# Designing an antibody against a plant leucine-rich repeat protein

The target is a leucine-rich repeat-containing N-terminal plant-type domain-containing protein from Pentapetalae, possibly just one domain of it. Its site lies near the end of the sequence and mixes hydrophobic side chains with polar groups.

Target: MNLTGTIPPHLGNLSFLVRLEFGNNSFHGTLPQELSRLRRLTRVSFANNIFVGTIPSWFGSLSKLQRMRLNGNQFSGSIPTAIFNLSALQGIDLSQGRS

Starting antibody Fv: VH: QVQLQESGPGLVAPSQSLSITCTVSGFSLSKFPMNWVRQPPGKGLEWLGMIRKDGSTSYNSALKSRLSISKDNSKSQVFLKMNSLHTDDTARYYCARSLLKLFTYWGQGTTVTVSS VL: DIVLTQSPASLSASVGETVTITCRASGNIYNYLAWYQQKQGKSPQLLVYYTSPLIDGVPSRFSGSGSGTQYSLKINSLQPDDFGSYYCQHYYSSITFGGGTKLEIK

Here is the predicted structure of the unmutated complex.
Amino acid sequence: MNLTGTIPPHLGNLSFLVRLEFGNNSFHGTLPQELSRLRRLTRVSFANNIFVGTIPSWFGSLSKLQRMRLNGNQFSGSIPTAIFNLSALQGIDLSQGRS
Amino acid sequence: QVQLQESGPGLVAPSQSLSITCTVSGFSLSKFPMNWVRQPPGKGLEWLGMIRKDGSTSYNSALKSRLSISKDNSKSQVFLKMNSLHTDDTARYYCARSLLKLFTYWGQGTTVTVSS
Amino acid sequence: DIVLTQSPASLSASVGETVTITCRASGNIYNYLAWYQQKQGKSPQLLVYYTSPLIDGVPSRFSGSGSGTQYSLKINSLQPDDFGSYYCQHYYSSITFGGGTKLEIK
């Protein structure tokens, strides 16, 4: 299934979530700041979509994050230094362009 | 606010041992690896070694026999010891916090001169 | 151990010029290559990680590129603030810095 649309901000109300898996779809737009509420996340994938905008600095609030995949999108600009405060981080993939 | 500050002896005689302390604030040593990097006057950066969150260490292979890195999490201090000093060990010594082997926070460094 | 060779070792350039600094690895490092800037009397600062992405606050006139064993840092339209030393660093297997490139105002 190839999902389209934007990421709904109200997803940030599901505070029990440990993983987000939105990879390999046709989602567009920016990542909503409400996702910063998901403090239990250990893994996120937004890989291989059509997301735009900057990589949000609020990722730095996701203190349990171990894996982050943003590759294969159209994110622009620089990487927030806040990401380098994520002490549990074991891997990131931020390469742009589809893989 | 992440801060790192090195404190060392300044002047040391050849054949003696070097001890440098890095005092940190704004984060816990149990959550980030810490590294030592040196820079001789007018020369480049040389990675010396690291101590991981769990206390395990890795060292620059050329210097491994002379290096010891330890830490005290409760005092927020990381320690570098280097034995059998030569004049070539004269350098500015930095501590640096890393994530994914990248150094985003550095101390100001402390200069150590090895001279008789 | 993988060795990084930077060239040139030193470089004189004027404000407004474009310069390129290269870093050659003795074996494939699979884009695990970072660049640091060190201004005189200061600690190094991370500019680029994983070959090309810039750290926040780094001007867009900086660009990193490369693959395999060959990597470069390009600085377009040099500004006075860009003068200093530049170091590449791989983090593929262990941690090693290149020998550095000193960029001086002409």
């Amino acid at each position: 299934m190839n999902l389209t649309g934007t990421i709904p901000p109200h997803l940030g109300n599901l505070s029990f979530l440990v993983r987000l898996e939105f990879g390999n779809n046709s989602f567009h737009g920016t990542l909503p700041q409400e996702l910063s509420r998901l403090r239990r996340l250990t893994r996120v994938s937004f890989a291989n979509n059509i997301f735009v905008g900057t990589i949000p600095s609020w990722f730095g609030s996701l203190s349990k994050l171990q894996r982050m995949r943003l590759n294969g999108n159209q994110f622009s600009g620089s990487i927030p230094t806040a990401i380098f405060n994520l002490s549990a981080l074991q891997g990131i993939d931020l390469s742009q362009g589809r893989s | 606010q992440v801060q790192l500050q090195e404190s060392g002896p300044g002047l040391v005689a050849p054949s003696q041992s070097l001890s440098i302390t890095c005092t940190v604030s704004g984060f816990s040593l149990s959550k980030f690896p810490m590294n030592w990097v040196r820079q001789p006057p007018g020369k480049g950066l040389e990675w010396l070694g690291m101590i991981r969150k769990d206390g395990s260490t890795s060292y620059n292979s050329a210097l491994k026999s002379r290096l010891s890195i330890s830490k005290d999490n409760s005092k927020s201090q990381v320690f570098l010891k280097m034995n059998s000093l030569h004049t070539d060990d004269t350098a500015r010594y930095y501590c640096a916090r890393s994530l994914l082997k990248l150094f985003t926070y550095w101390g100001q460094g402390t200069t150590v001169t090895v001279s008789s | 151990d993988i060795v990084l060779t930077q060239s040139p070792a030193s470089l004189s350039a004027s404000v407004g010029e474009t310069v390129t600094i290269t870093c050659r690895a003795s074996g494939n490092i699979y884009n695990y290559l970072a660049w640091y800037q060190q201004k005189q009397g200061k600690s190094p600062q991370l500019l680029v990680y994983y070959t090309s992405p810039l750290i926040d606050g780094v001007p867009s006139r900086f660009s990193g590129s490369g693959s395999g064993t060959q990597y470069s840092l390009k600085i377009n339209s040099l500004q006075p603030d860009d003068f200093g030393s530049y170091y590449c660093q791989h983090y593929y297997s262990s941690i090693t810095f290149g020998g550095g490139t000193k960029l001086e105002i002409k």

Numbering is sequential along each chain. All structures and binding outcomes here come from computation, not experiment.

At the start, heavy Leu99, Leu102 and Thr104 and light Ile55 surround target Phe84. Heavy Arg97 hydrogen-bonds to that residue's backbone and to target Asn85, while light Leu54 and Asp56 form backbone hydrogen bonds with target Ile79. Each mutant is built from and compared with the incumbent, the best design so far.

## Mutant 1

Q: What does heavy Thr104Arg do in CDR-H3?

A: It is predicted to impair binding severely. Threonine rested against target Phe84. With the longer, charged arginine, the complex cannot be modelled reliably, so no contacts explain the loss.

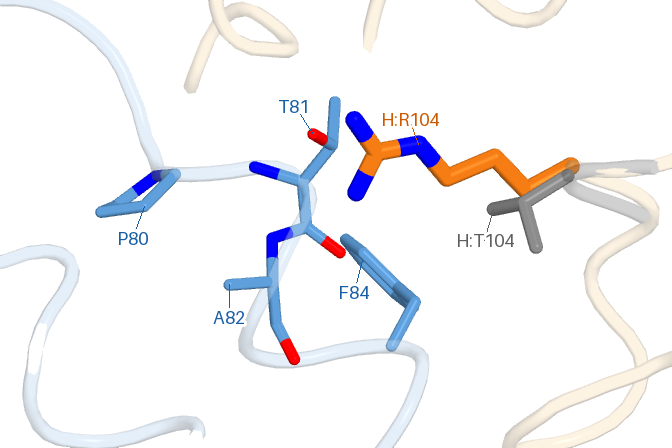
Heavy Thr104Arg is overlaid on the incumbent's pose near target Thr81 and Phe84, with the old side chain gray, the new one orange and target residues blue. In every panel, a dashed line is a polar contact in that particular model; the text goes by what most predictions agree on, which may be fewer bonds.

## Mutant 2

Q: How does heavy Lys31Gly + heavy Leu99Phe fare?

A: It underperforms badly in silico. In CDR-H1, glycine only grazes target Ser87, where lysine lay against it. Phenylalanine keeps leucine's contacts with target Phe84 and Leu89 and adds Ile83 and Leu86, but heavy Leu102 loses target Phe84. The ring may crowd its neighbours, though either swap could be responsible.

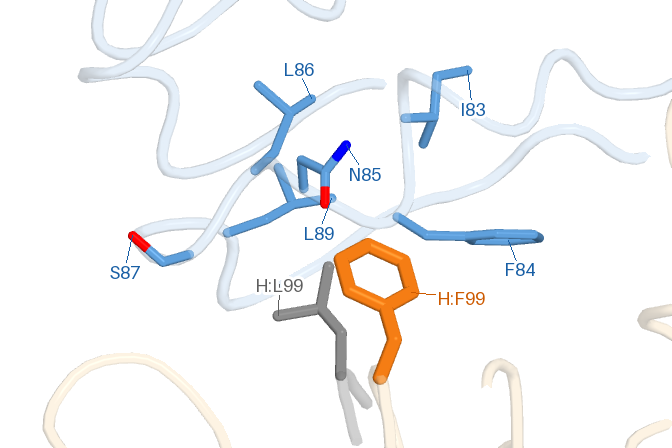
Heavy Leu99Phe is shown with target Ile83, Phe84, Leu86 and Leu89.

## Mutant 3

Q: What about heavy Leu99Pro?

A: The predicted effect is negative. Proline still meets target Phe84 but not Leu89, and heavy Leu102 again loses target Phe84. Leucine's shape seems suited to bridging the two hydrophobic target residues without disturbing the loop.

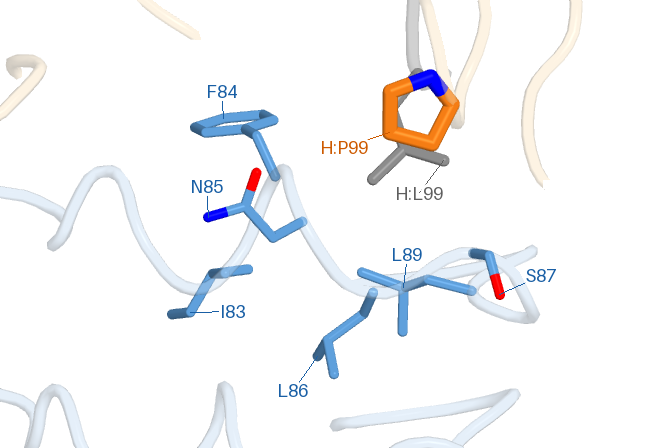
Heavy Leu99Pro is shown with target Phe84 and Leu89.

## Mutant 4

Q: What follows from light Tyr32Lys in CDR-L1?

A: It is predicted to improve binding and becomes the incumbent. Neither side chain contacts the target consistently, and light Tyr49 loses target Ile92. The contacts do not account for the gain.

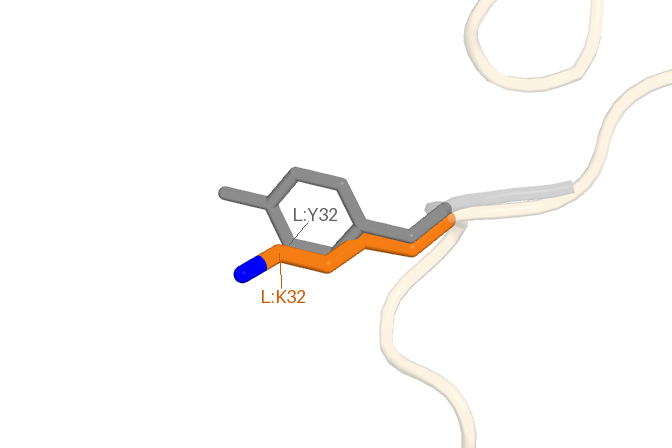
Light Tyr32Lys is shown with no target residue near enough to draw.

## Mutant 5

Q: How does heavy Leu102Phe in CDR-H3 compare?

A: By the model, it is less likely to bind. Both side chains meet target Phe84, and light Tyr49 regains target Ile92. The contacts offer no clear cause, though a rigid ring may fit here less well than leucine.

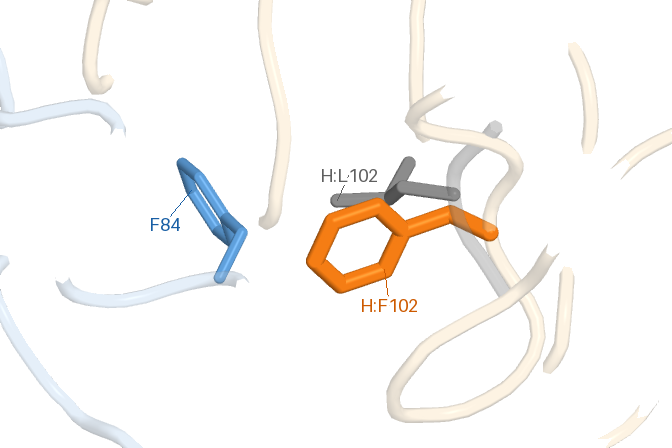
Heavy Leu102Phe is shown beside target Phe84.

## Mutant 6

Q: What happens with heavy Thr104Pro?

A: Predicted binding is about the same, and the incumbent stays. Proline touches target Phe84 as threonine did, suggesting that this contact does not need the hydroxyl group.

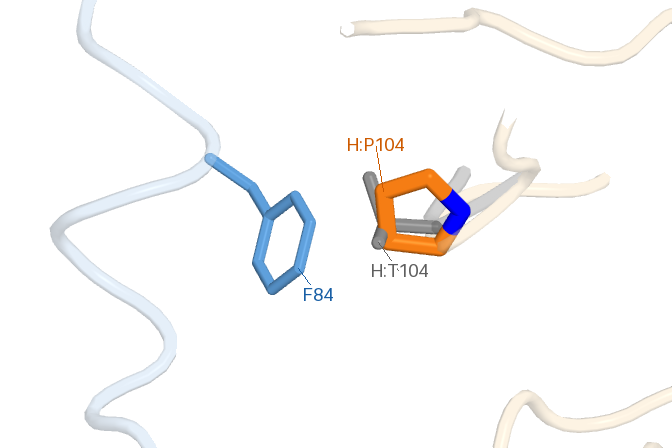
Heavy Thr104Pro is shown beside target Phe84.

## Mutant 7

Q: What does heavy Thr104Arg + light Tyr49Leu do?

A: It outperforms the incumbent in silico, and both swaps carry forward. Arginine keeps threonine's contact with target Phe84. In the light framework, Leu49 holds target Ile79 as tyrosine did and also reaches Phe84. Light Leu46 joins in against target Phe84, and light Tyr50 meets target Ser95.

The smaller leucine may let the light chain close around the target's ring, but its share is not isolated. The same arginine fared badly without the swaps at light 32 and 49, so its effect appears to depend on context.

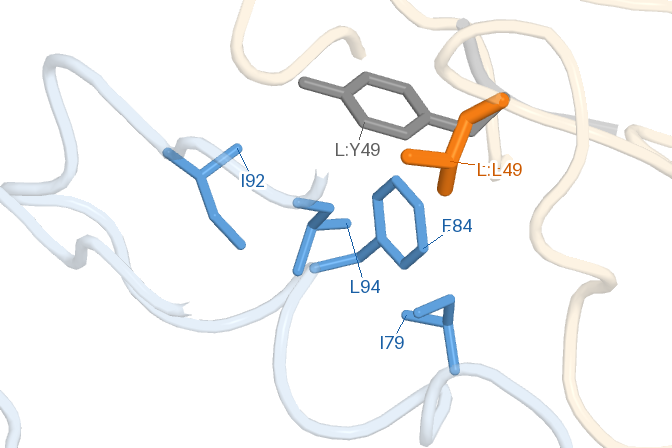
Light Tyr49Leu is shown with target Ile79, Phe84, Ile92 and Leu94.

## Mutant 8

Q: How does heavy Tyr105Val + light Leu54Trp fare?

A: The predicted effect is strongly negative. In CDR-H3, valine gives up tyrosine's faint contacts with target Phe84 and Asn85. In CDR-L2, tryptophan keeps the backbone bond to target Ile79 and adds contact with Ser78, but light Leu49 loses target Phe84. Either swap may loosen the packing around that ring.

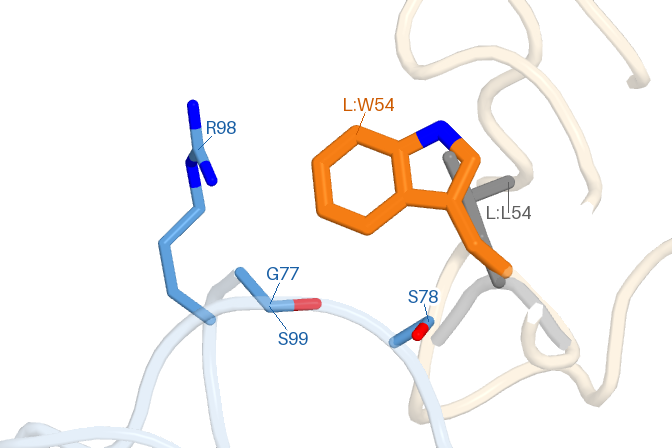
Light Leu54Trp is shown with target Gly77, Ser78, Arg98 and Ser99.

## Mutant 9

Q: What about heavy Arg97Asn + heavy Leu100Tyr, both in CDR-H3?

A: The model makes this mutant far less likely to bind. Asparagine, probably too short, loses arginine's hydrogen bonds to target Phe84 and Asn85. Tyrosine keeps leucine's contacts with target Gln90 and Ile92 but trades Leu89 for Gly91. Both changes could contribute.

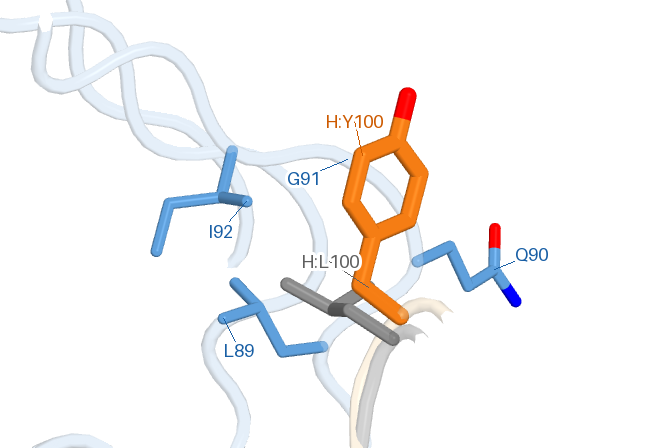
Heavy Leu100Tyr is shown with target Leu89, Gln90, Gly91 and Ile92.

## Mutant 10

Q: What follows from heavy Arg97Lys + light Ile55His?

A: The pair is predicted to impair binding greatly, and no dependable binding arrangement emerges. Lysine keeps the charge but lacks the branched guanidinium group of arginine, which bonded to target Phe84 and Asn85. Histidine is more polar than the CDR-L2 isoleucine that lay against target Phe84. Either difference might matter.

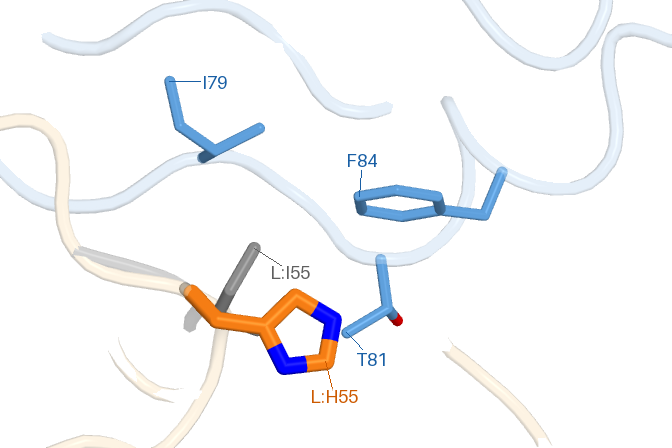
Light Ile55His is overlaid on the incumbent's pose near target Ile79, Thr81 and Phe84.

## Mutant 11

Q: How does heavy Lys101Gly compare?

A: In silico, it underperforms by a wide margin. Lysine had no consistent target contact, yet the mutant's placement becomes uncertain. Glycine may make CDR-H3 too flexible to position the neighbouring leucines.

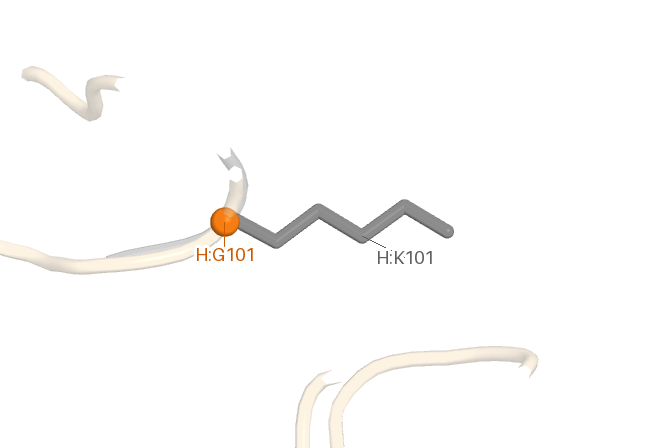
Heavy Lys101Gly is overlaid on the incumbent's pose, with no target residue near enough to draw.

## Mutant 12

Q: What happens with heavy Arg97Gly + light Leu54Phe?

A: A large negative effect is predicted. Glycine loses arginine's hydrogen bonds, heavy Phe32 leaves target Asn85, and light Leu49 leaves target Phe84. Light Phe54 lies against target Ile79 and Phe84, while its backbone bond to Ile79 gives way to bonds from light Pro53 and Ile55. CDR-L2 seems to shift, though neither swap can be singled out.

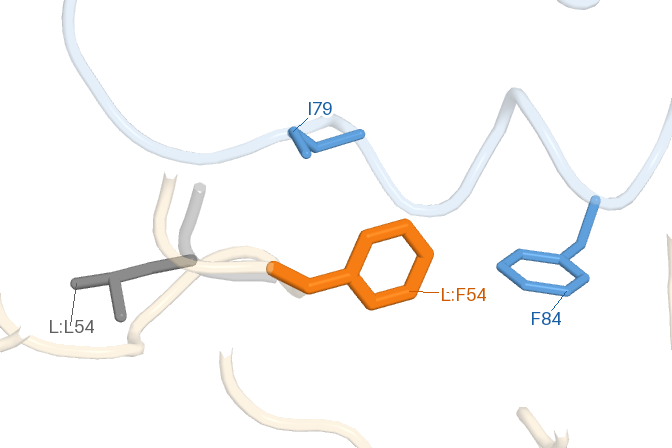
Light Leu54Phe is shown with target Ile79 and Phe84.

## Mutant 13

Q: What does heavy Arg97Asn + heavy Tyr105Asn do?

A: It is predicted to impair binding. Neither asparagine holds the target, so arginine's bonds and tyrosine's glancing contacts with target Phe84 and Asn85 disappear. Every mutant lacking heavy Arg97 has underperformed, which suggests that it matters, although each carried a second swap.

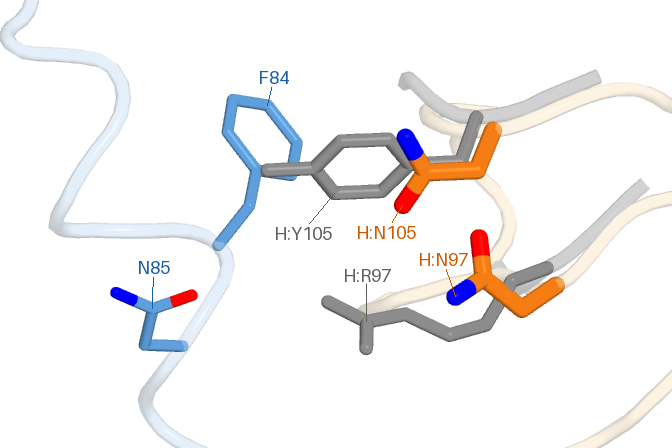
Heavy Arg97Asn + heavy Tyr105Asn is shown with target Phe84 and Asn85.

## Mutant 14

Q: How does light Pro53Ile + light Leu54Phe in CDR-L2 fare?

A: It is more likely to bind, by the model, and becomes the incumbent. Isoleucine keeps proline's contact with target Ile79 and adds Leu94 and Gln96. Phenylalanine retains the backbone bond to target Ile79, forms another with Gly77 and rests against Arg98. Light Ser52 gains target Gly97 and a backbone bond to Arg98, while light Tyr50 loses target Ser95.

Removing proline may free the loop to meet the target's tail, and aromatic rings often pair well with arginine. The gain belongs to the two swaps together.

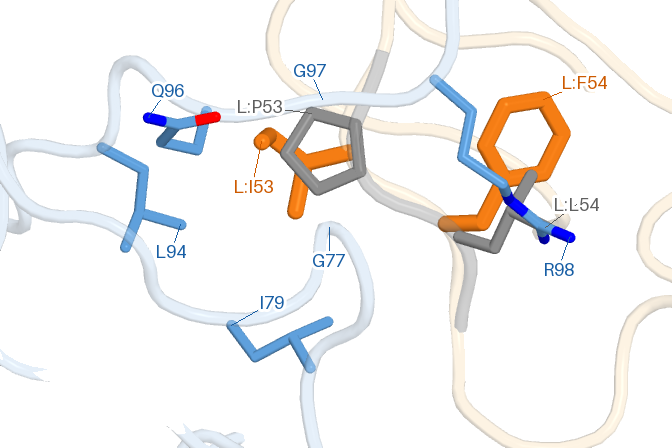
Light Pro53Ile + light Leu54Phe is shown with target Gly77, Ile79, Leu94, Gln96 and Arg98.

## Mutant 15

Q: What about heavy Arg104Trp?

A: The predicted effect is roughly neutral, so arginine stays. Both side chains lie against target Thr81 and Phe84, and a new hydrogen bond from heavy Tyr105 to target Asn85 brings no clear net gain. Positive charge seems unnecessary here.

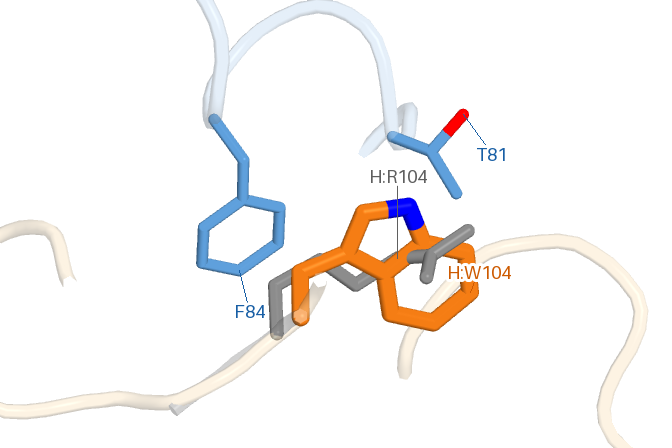
Heavy Arg104Trp is shown with target Thr81 and Phe84.

## Mutant 16

Q: What follows from light Ile53Leu + light Asp56Trp?

A: It underperforms sharply in silico, with no trustworthy model of the complex. Isoleucine touched target Ile79, Leu94 and Gln96, and aspartate hydrogen-bonded to target Ser78 and the Ile79 backbone. Bulky tryptophan may disrupt those bonds, but leucine's different branching could also contribute.

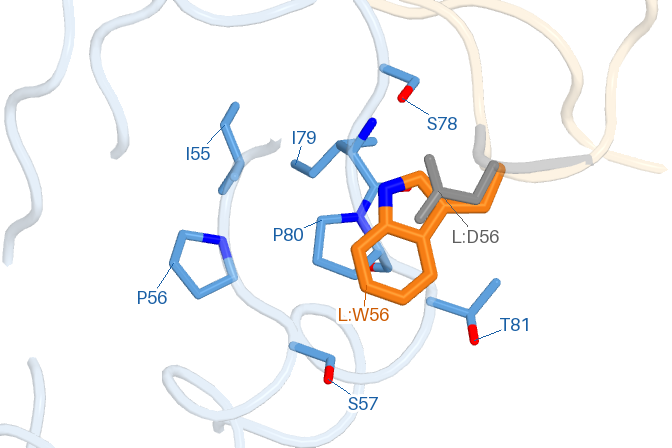
Light Asp56Trp is overlaid on the incumbent's pose near target Ser78, Ile79, Pro80 and Thr81.

## The resulting design

Mutant 14 is the best overall and is predicted to bind far better than the start, with a confidently modelled interface. It carries heavy Thr104Arg + light Tyr32Lys + light Tyr49Leu + light Pro53Ile + light Leu54Phe.

Final antibody Fv: VH: QVQLQESGPGLVAPSQSLSITCTVSGFSLSKFPMNWVRQPPGKGLEWLGMIRKDGSTSYNSALKSRLSISKDNSKSQVFLKMNSLHTDDTARYYCARSLLKLFRYWGQGTTVTVSS VL: DIVLTQSPASLSASVGETVTITCRASGNIYNKLAWYQQKQGKSPQLLVLYTSIFIDGVPSRFSGSGSGTQYSLKINSLQPDDFGSYYCQHYYSSITFGGGTKLEIK

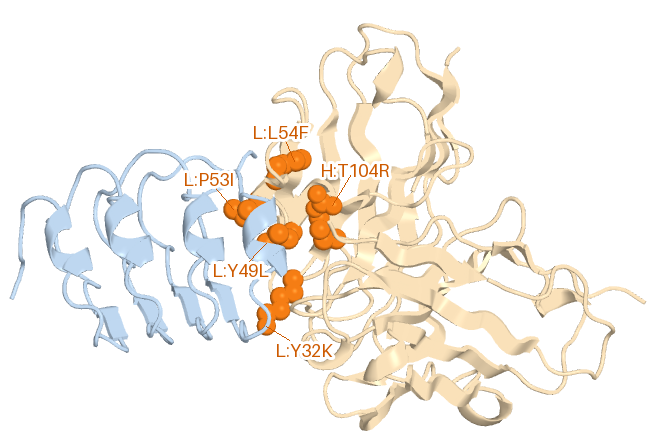
The final complex shows the target in pale blue and the antibody in pale orange, with side chains changed from the start as orange spheres.

## What this target wants from a binder

The predictions favor aliphatic side chains around target Phe84: leucines at heavy 99 and 102 and light 46 and 49, and isoleucine at light 55. Alongside, they favor arginine at heavy 97 for hydrogen bonds to the target's Phe84 backbone and Asn85, and leucine at heavy 100 against target Leu89. Heavy Lys31, Phe32 and Lys53 hold target Ser87. Heavy 104 accepts varied side chains, depending on context.

In CDR-L2, they favor backbone pairing with target Gly77, Ile79 and Arg98, supported by isoleucine at light 53, phenylalanine at light 54 and a small polar aspartate at light 56.

They argue against proline at heavy 99, phenylalanine at heavy 102 and glycine at heavy 101. Less certainly, since the evidence comes from paired swaps, they disfavor replacing heavy Arg97 or Tyr105, enlarging heavy Leu99, or placing histidine at light 55 or tryptophan at light 54 or 56. Residues without steady target contacts count too, as the predicted preference for lysine at light 32 and heavy 101 shows.